# Shaping a nanobody against RecX

An arginine sits on a helix of the bacterial regulatory protein RecX, just beyond a short loop. Its side chain offers a binder a positive charge, hydrogen-bond donors and a surface to lie against. Around it are hydrophobic residues, exposed loop backbone and several glutamates. Our binder for this site is a nanobody of 114 residues.

Target sequence, possibly a single domain of RecX: MNDREYALRKARLMAEKGWGNFPIRLALMDLKIPEGLVDDALNRVSKEFGEEERITMLLEKRKGLEREKMIRFLTGRGFAFEKIFEILGGVDS

Starting nanobody: QVQLVESGGGLVQAGGSLRLSCAASGSFVVYFGRGWYRQAPGKQRELVAAINPLDKIKYADSVKGRFTLSRDNAKNTVYLQMNSLKPEDTAVYYCNVGRKGNYWGQGTQVTVSS

A model of the two together, with the target as the first chain:
Amino acid sequence: MNDREYALRKARLMAEKGWGNFPIRLALMDLKIPEGLVDDALNRVSKEFGEEERITMLLEKRKGLEREKMIRFLTGRGFAFEKIFEILGGVDS
Amino acid sequence: QVQLVESGGGLVQAGGSLRLSCAASGSFVVYFGRGWYRQAPGKQRELVAAINPLDKIKYADSVKGRFTLSRDNAKNTVYLQMNSLKPEDTAVYYCNVGRKGNYWGQGTQVTVSS
Repeated sequence: MNDREYALRKARLMAEKGWGNFPIRLALMDLKIPEGLVDDALNRVSKEFGEEERITMLLEKRKGLEREKMIRFLTGRGFAFEKIFEILGGVDS
Repeated sequence: QVQLVESGGGLVQAGGSLRLSCAASGSFVVYFGRGWYRQAPGKQRELVAAINPLDKIKYADSVKGRFTLSRDNAKNTVYLQMNSLKPEDTAVYYCNVGRKGNYWGQGTQVTVSS
């Protein structure tokens, strides 16, 4: 399996488990995958299963957490506050 | 699915007060931000006050110091206390759950006479 195929497979698995793009990038960089292939894998995974869709999946899987604990859980998965609040709202853009 | 019930609108003299309520129901509503918007005839809907998921509150400049937004988490209800009302505050007031009006109430009329 070449680096391109391995990077994409790893990124897909992490996205399916609900990781944000930043932790996925770090994991691929720790595996010494070339920056161009890291970017390609993240771009493809983002089109397949974007961060908004991953956050929505996690809201369903972890429903019942208190609001503050849910926000901490999502930030712990590497999603930025801006992305989280795009979904949860409460302020006009 | 989210349902919203607005109440508290009506007719009031300038300088008076009203308190709007918006009760929400739904499985994820506790995680969403909440807000009040208003629309006067011939105008676009505008933000009045909103509270984000971390309880940070934003007010339109035209209502700062006069309106107060609060939340009752146990009832999934937000309140808009409107004091020192002016004829310019006359509008249909809509509550909202989620970003960019994903869920809206039916609207409640507030009319302020001089």

All structures and outcomes here are computed predictions, untested by experiment. Numbering runs sequentially along each chain and follows no antibody scheme.

The arginine is target R67. In the starting model, the binder meets it with a salt bridge from D55 and hydrogen bonds from N73 and the backbones of V30 and P53, although binder R71 places a like charge nearby. Each variant is built on, and compared with, the best design so far, called the incumbent. Changes always refer to binder residues.

## F28N and Y31L

The binder with F28N and Y31L should bind the target far less avidly than the incumbent. Both positions are in CDR1. F28 rests on target L59, E60 and K63, while Y31 lies against L65, R67 and M70 and hydrogen-bonds to the backbone of G64 and L65. Asparagine offers less nonpolar surface, and leucine has no side-chain group for hydrogen bonding. Either could matter, but the variant has no reliable placement on the target from which to judge.

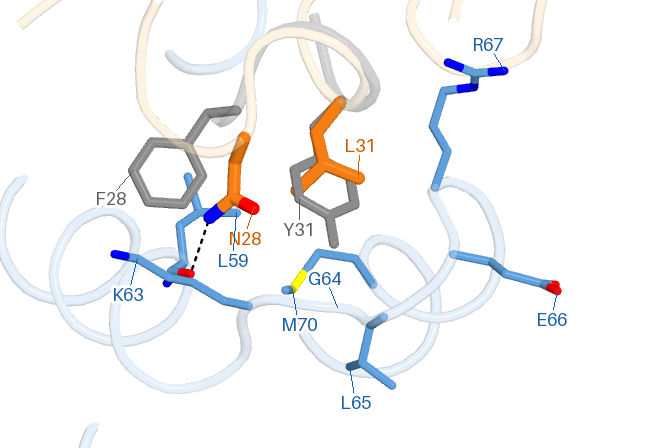
Y31L and F28N near target L59, K63, L65, R67 and M70, with old side chains in gray, new ones in orange and target residues in blue. Each close-up shows one of several predicted models, with close polar atoms joined by dashes; the text goes by what most predictions agree on, which may be fewer bonds.

## F28H and P53A

For F28H with P53A, the computed verdict is a loss. Histidine keeps a ring at position 28, but a more polar one. In CDR2, P53 nestles against target F85 and L88, and alanine would cover less of them while loosening the backbone. The binding geometry becomes uncertain, and the two effects cannot be separated.

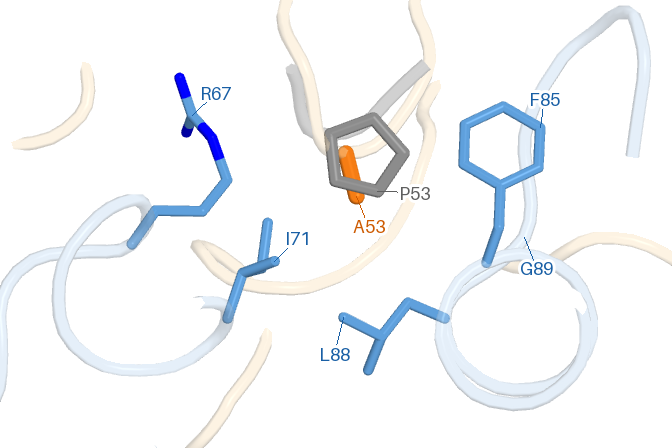
P53A beside target R67, I71, F85 and L88.

## A50S and P53Y

In silico, the affinity of the A50S and P53Y variant declines relative to the incumbent. A50, in CDR2, touches target V91, so serine brings a hydroxyl to a nonpolar contact. Tyrosine may crowd the space that proline occupies beside F85 and L88. With no trustworthy complex, both explanations remain conjecture.

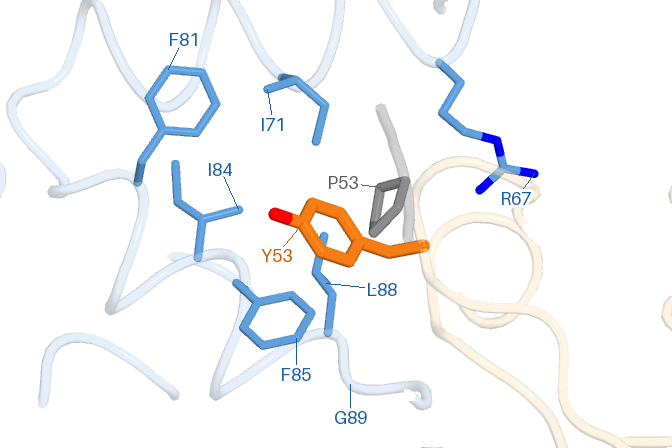
P53Y among target I71, F81, I84, F85 and L88.

## D55S and R99L

Next come D55S and R99L, and predicted binding worsens. Serine cannot reproduce the salt bridge between D55, in CDR2, and target R67. R99, in CDR3, lies against target E86, and leucine removes a positive charge from beside that acid. Lost charge complementarity is plausible, though the new contacts are unresolved and neither change is tested alone.

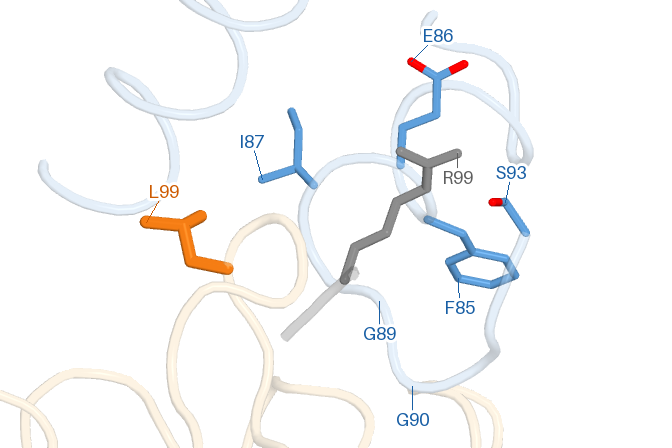
R99L near target E86 and I87, with the variant laid onto the earlier design's pose.

## P53L

All told, the P53L variant is predicted to bind much more weakly. It has no dependable docking arrangement, but this time a single change is responsible. Leucine is hydrophobic, like target F85 and L88, so that property is evidently insufficient. Proline's compact ring or its restraint of the backbone probably matters, a reading that also fits the alanine and tyrosine variants.

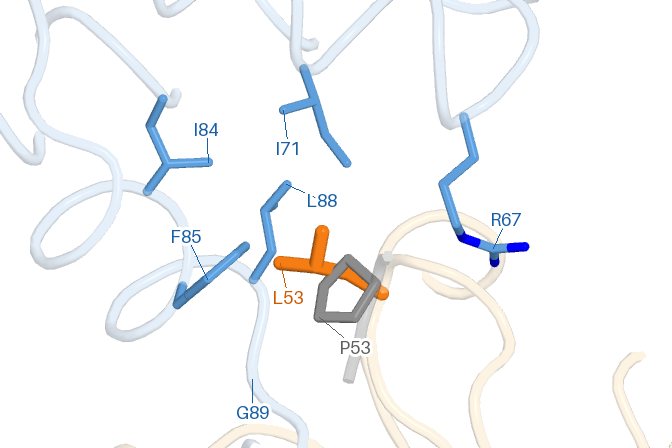
P53L beside target I71, I84, F85 and L88.

## F32E

The binder with F32E should hold the target less avidly than the incumbent. F32, in CDR1, leans on target L88, whereas the glutamate variant cannot be placed with confidence. The likely cost is the exchange of a broad hydrophobic ring for a carboxylate, which prefers water to a leucine neighbor.

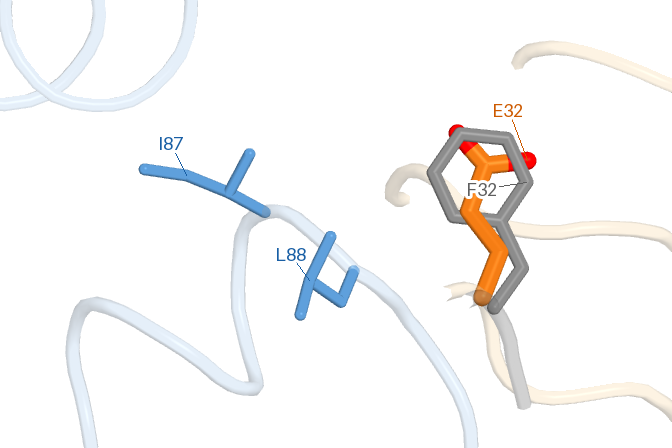
F32E next to target I87 and L88.

## G33F and R99N

Combining G33F with R99N brings a large predicted loss. G33, in CDR1, forms a backbone-to-backbone hydrogen bond with target L88, a close approach that a bulky ring could obstruct. Asparagine at 99 lacks arginine's reach and charge beside target E86. No convincing complex emerges to show which matters more.

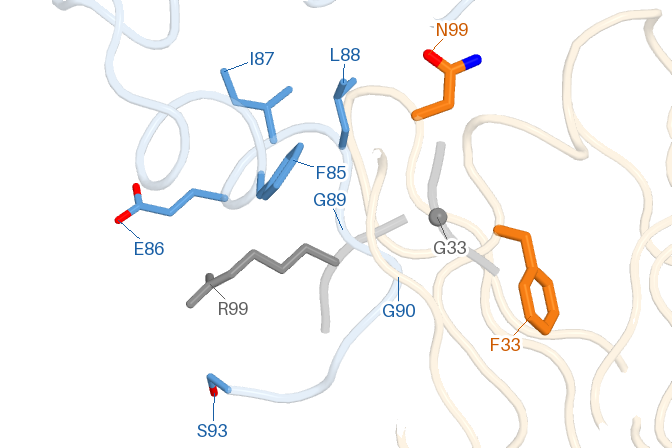
R99N and G33F near target E86, I87, L88 and G89, with the variant laid onto the earlier design's pose.

## F32G and L54W

With F32G and L54W, computed affinity falls far below the incumbent's. Glycine removes the side chain that covers target L88. L54, in CDR2, fits against target I71 and F85, where tryptophan may be too large. One change could leave a gap and the other a clash, but the variant's position is too uncertain to confirm either.

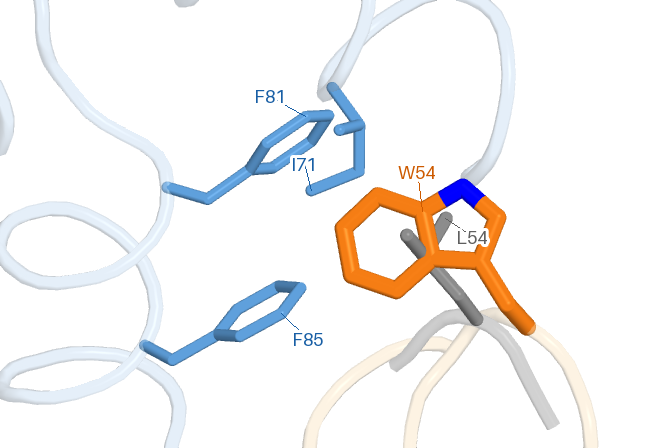
L54W near target I71, F81 and F85, with the variant laid onto the earlier design's pose.

## V30Y

The next change is V30Y, and predicted binding improves. This CDR1 position keeps its backbone hydrogen bond to target R67, and the new tyrosine now lies against that arginine as well. Aromatic rings suit arginine because they can engage both its aliphatic stem and its flat, charged tip. Binder Y31 also gains contact with target K63.

Meanwhile, R67 loses its salt bridge to D55 and its hydrogen bond to the P53 backbone. The added packing appears to outweigh those polar contacts. V30Y is carried forward in the new incumbent.

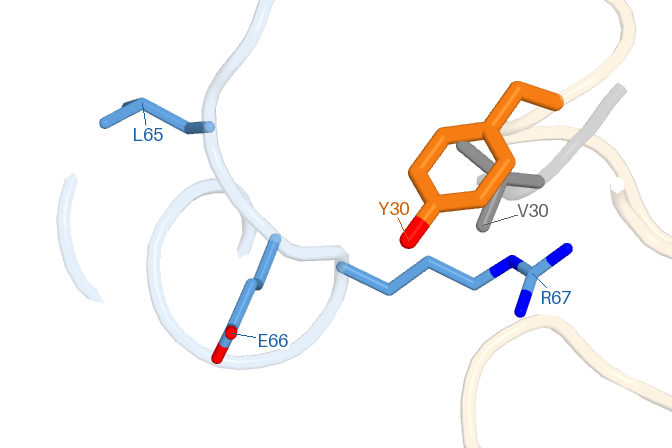
V30Y beside target L65, E66 and R67.

## F32R and G33P

All told, the variant with F32R and G33P is expected to bind far more weakly. Arginine puts a charge where phenylalanine meets target L88. Proline restricts the backbone and lacks an amide hydrogen, so it may disturb the pairing of position 33 with the same leucine. Both are inferences, since the modelled placement is unreliable.

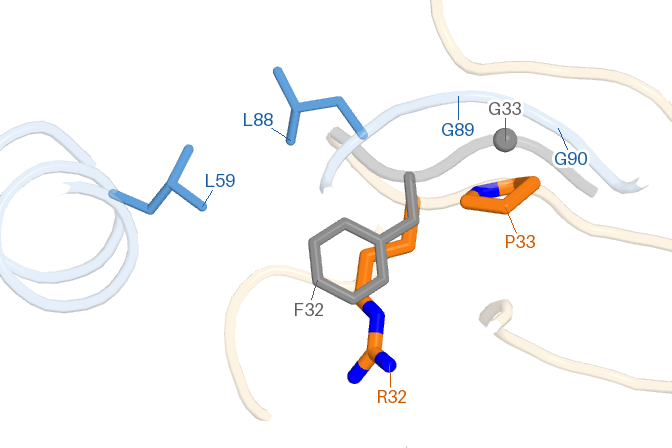
G33P and F32R near target L59, L88, G89 and G90.

## Y31F and G98S

The binder with Y31F and G98S should bind far less avidly than the incumbent. Phenylalanine lacks the hydroxyl with which Y31 can hydrogen-bond to the backbone of target G64 and L65. G98, in CDR3, only grazes target I87, L88 and G89, but serine might crowd them or alter the binder's loop. The pair yields no well-defined complex.

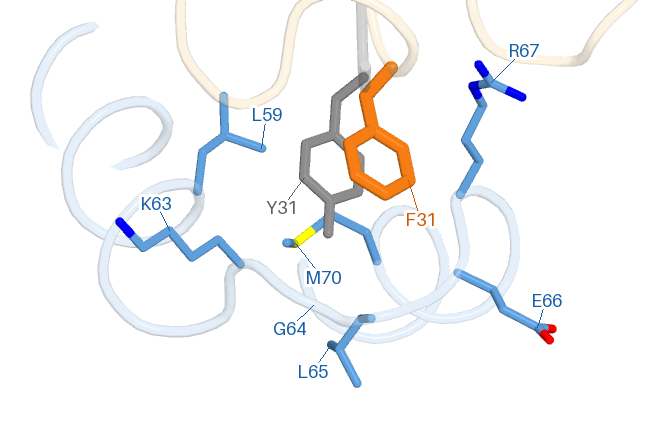
Y31F near target K63, G64, L65, R67 and M70, with the variant laid onto the earlier design's pose.

## Y30F and Y31D

For Y30F with Y31D, the computed verdict is a heavy loss. Phenylalanine preserves a ring for target R67. Aspartate is the more drastic substitution, putting a short, charged side chain where Y31 spans target L59, K63, L65, R67 and M70. It is the likelier culprit, but the new contacts are unknown and Y30F cannot be cleared.

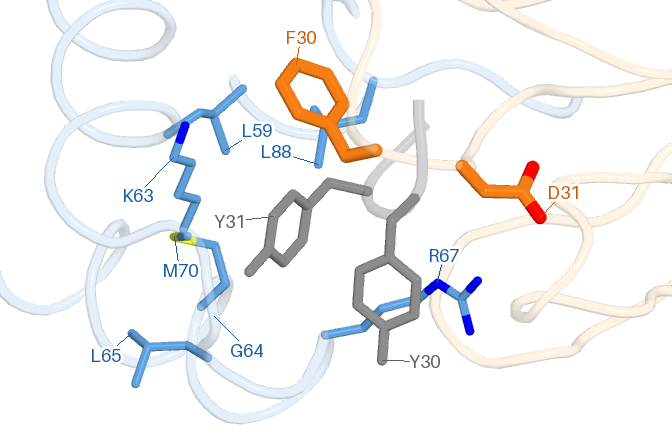
Y31D and Y30F near target L59, K63, L65, R67 and M70, with the variant laid onto the earlier design's pose.

## F28Y and I51T

In silico, affinity declines with F28Y and I51T. Y28 touches target T56, L59 and E60, just as F28 does in the incumbent. In CDR2, I51 has a backbone-to-backbone hydrogen bond with target G90, whereas T51 merely brushes G90 and V91.

Elsewhere, binder S27 gains a hydrogen bond to E60 and N52 gains contact with F85, but binder R34 comes close to the like charge of R67. The lost backbone bond and this repulsion may explain the decline, without settling which change causes it.

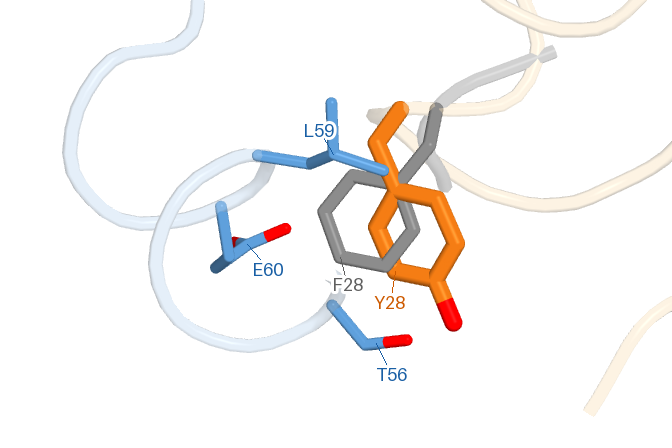
F28Y against target T56, L59 and E60.

## Y31F

Here Y31F stands alone, and predicted binding worsens. The ring still meets target L59, K63, L65, R67 and M70, but the hydrogen bonds to the backbone of G64 and L65 disappear. This points to the hydroxyl, which leucine and aspartate also lack. The steeper fall in the earlier pairing with G98S suggests that serine at 98 adds a cost of its own.

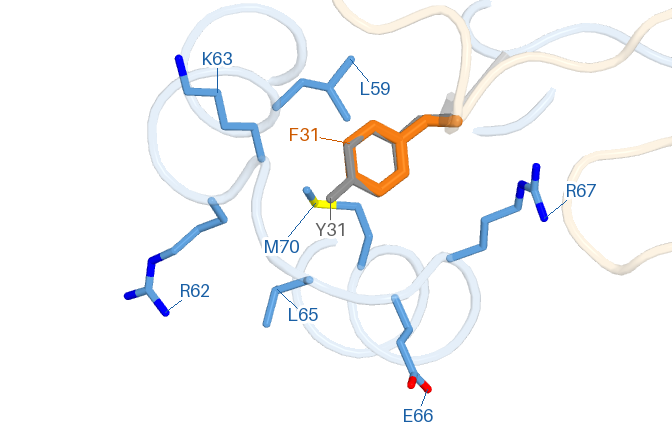
Y31F among target L59, K63, L65, R67 and M70.

## F28I and K100T

All told, the F28I and K100T variant is predicted to bind much more strongly. I28 keeps contact with target L59 and E60 but gives up T56. Position 100, in CDR3, has no persistent contact with the target as either lysine or threonine. Binder S27 gains a hydrogen bond to E60, and binder K56 forms a salt bridge with target D92.

A smaller hydrophobic side chain may let CDR1 settle better, or threonine may act indirectly. The contacts do not fully explain so large a gain, and neither change can claim it alone. Both pass into the new incumbent.

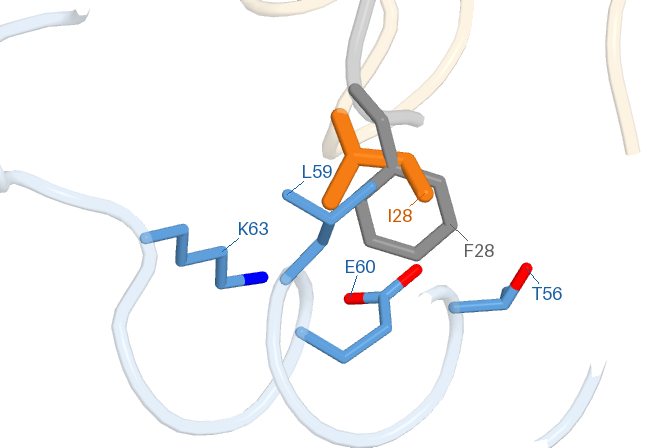
F28I beside target T56, L59, E60 and K63.

## R34Y and N102R

The binder with R34Y and N102R should bind more avidly than the incumbent. In CDR1, R34 has no lasting target contact, and Y34 only skims G90. In CDR3, position 102 grazes target E52 both before and after the change. Binder R99 gains packing against E86 and I87, while the K56 salt bridge to D92 and the contact of binder F32 with target L59 are lost.

Shifting positive charge toward the target's glutamates may help CDR3 settle, though the slight direct contacts explain little. Both changes are kept.

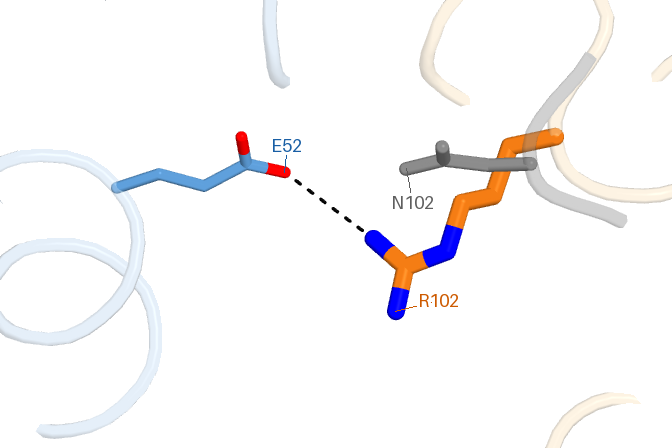
N102R near target E52.

## The resulting design

The best design combines F28I, V30Y, R34Y, K100T and N102R. Its interface is confidently modelled, and it is predicted to bind far better than the starting nanobody.

Final sequence: QVQLVESGGGLVQAGGSLRLSCAASGSIVYYFGYGWYRQAPGKQRELVAAINPLDKIKYADSVKGRFTLSRDNAKNTVYLQMNSLKPEDTAVYYCNVGRTGRYWGQGTQVTVSS

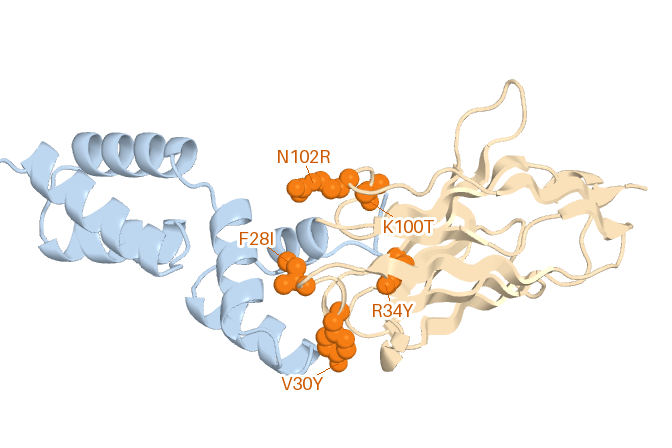
The final complex, with the target in pale blue, the binder in pale orange and side chains that differ from the start as orange spheres.

## What RecX wants from a binder

The predictions favor two tyrosines in CDR1. Y30 lies against target R67, while Y31 covers the patch around L59, L65 and M70 and hydrogen-bonds to the loop backbone, so it needs both ring and hydroxyl. Beside them, the best design places a compact hydrophobic I28 on L59 and E60, with S27 hydrogen-bonded to E60 and K63.

The target's I71, F85 and L88 favor nonpolar partners of suitable shape: an aromatic ring at binder position 32, proline at 53 and, on weaker evidence, leucine at 54. G33 pairs with the backbone of L88. In CDR3, R99 ends up forming salt bridges with target E52 and E86 and a backbone hydrogen bond with I87, despite the nearby charge of K83. Support for G33 and R99 comes from these contacts and from paired changes only.

The predictions argue against removing the Y31 hydroxyl, placing a charge at 32 or replacing P53, and they suggest caution about bulk at 33, 54 and 98. Above all, they favor close packing and hydrogen bonds to the target's backbone, even when a salt bridge is given up along the way.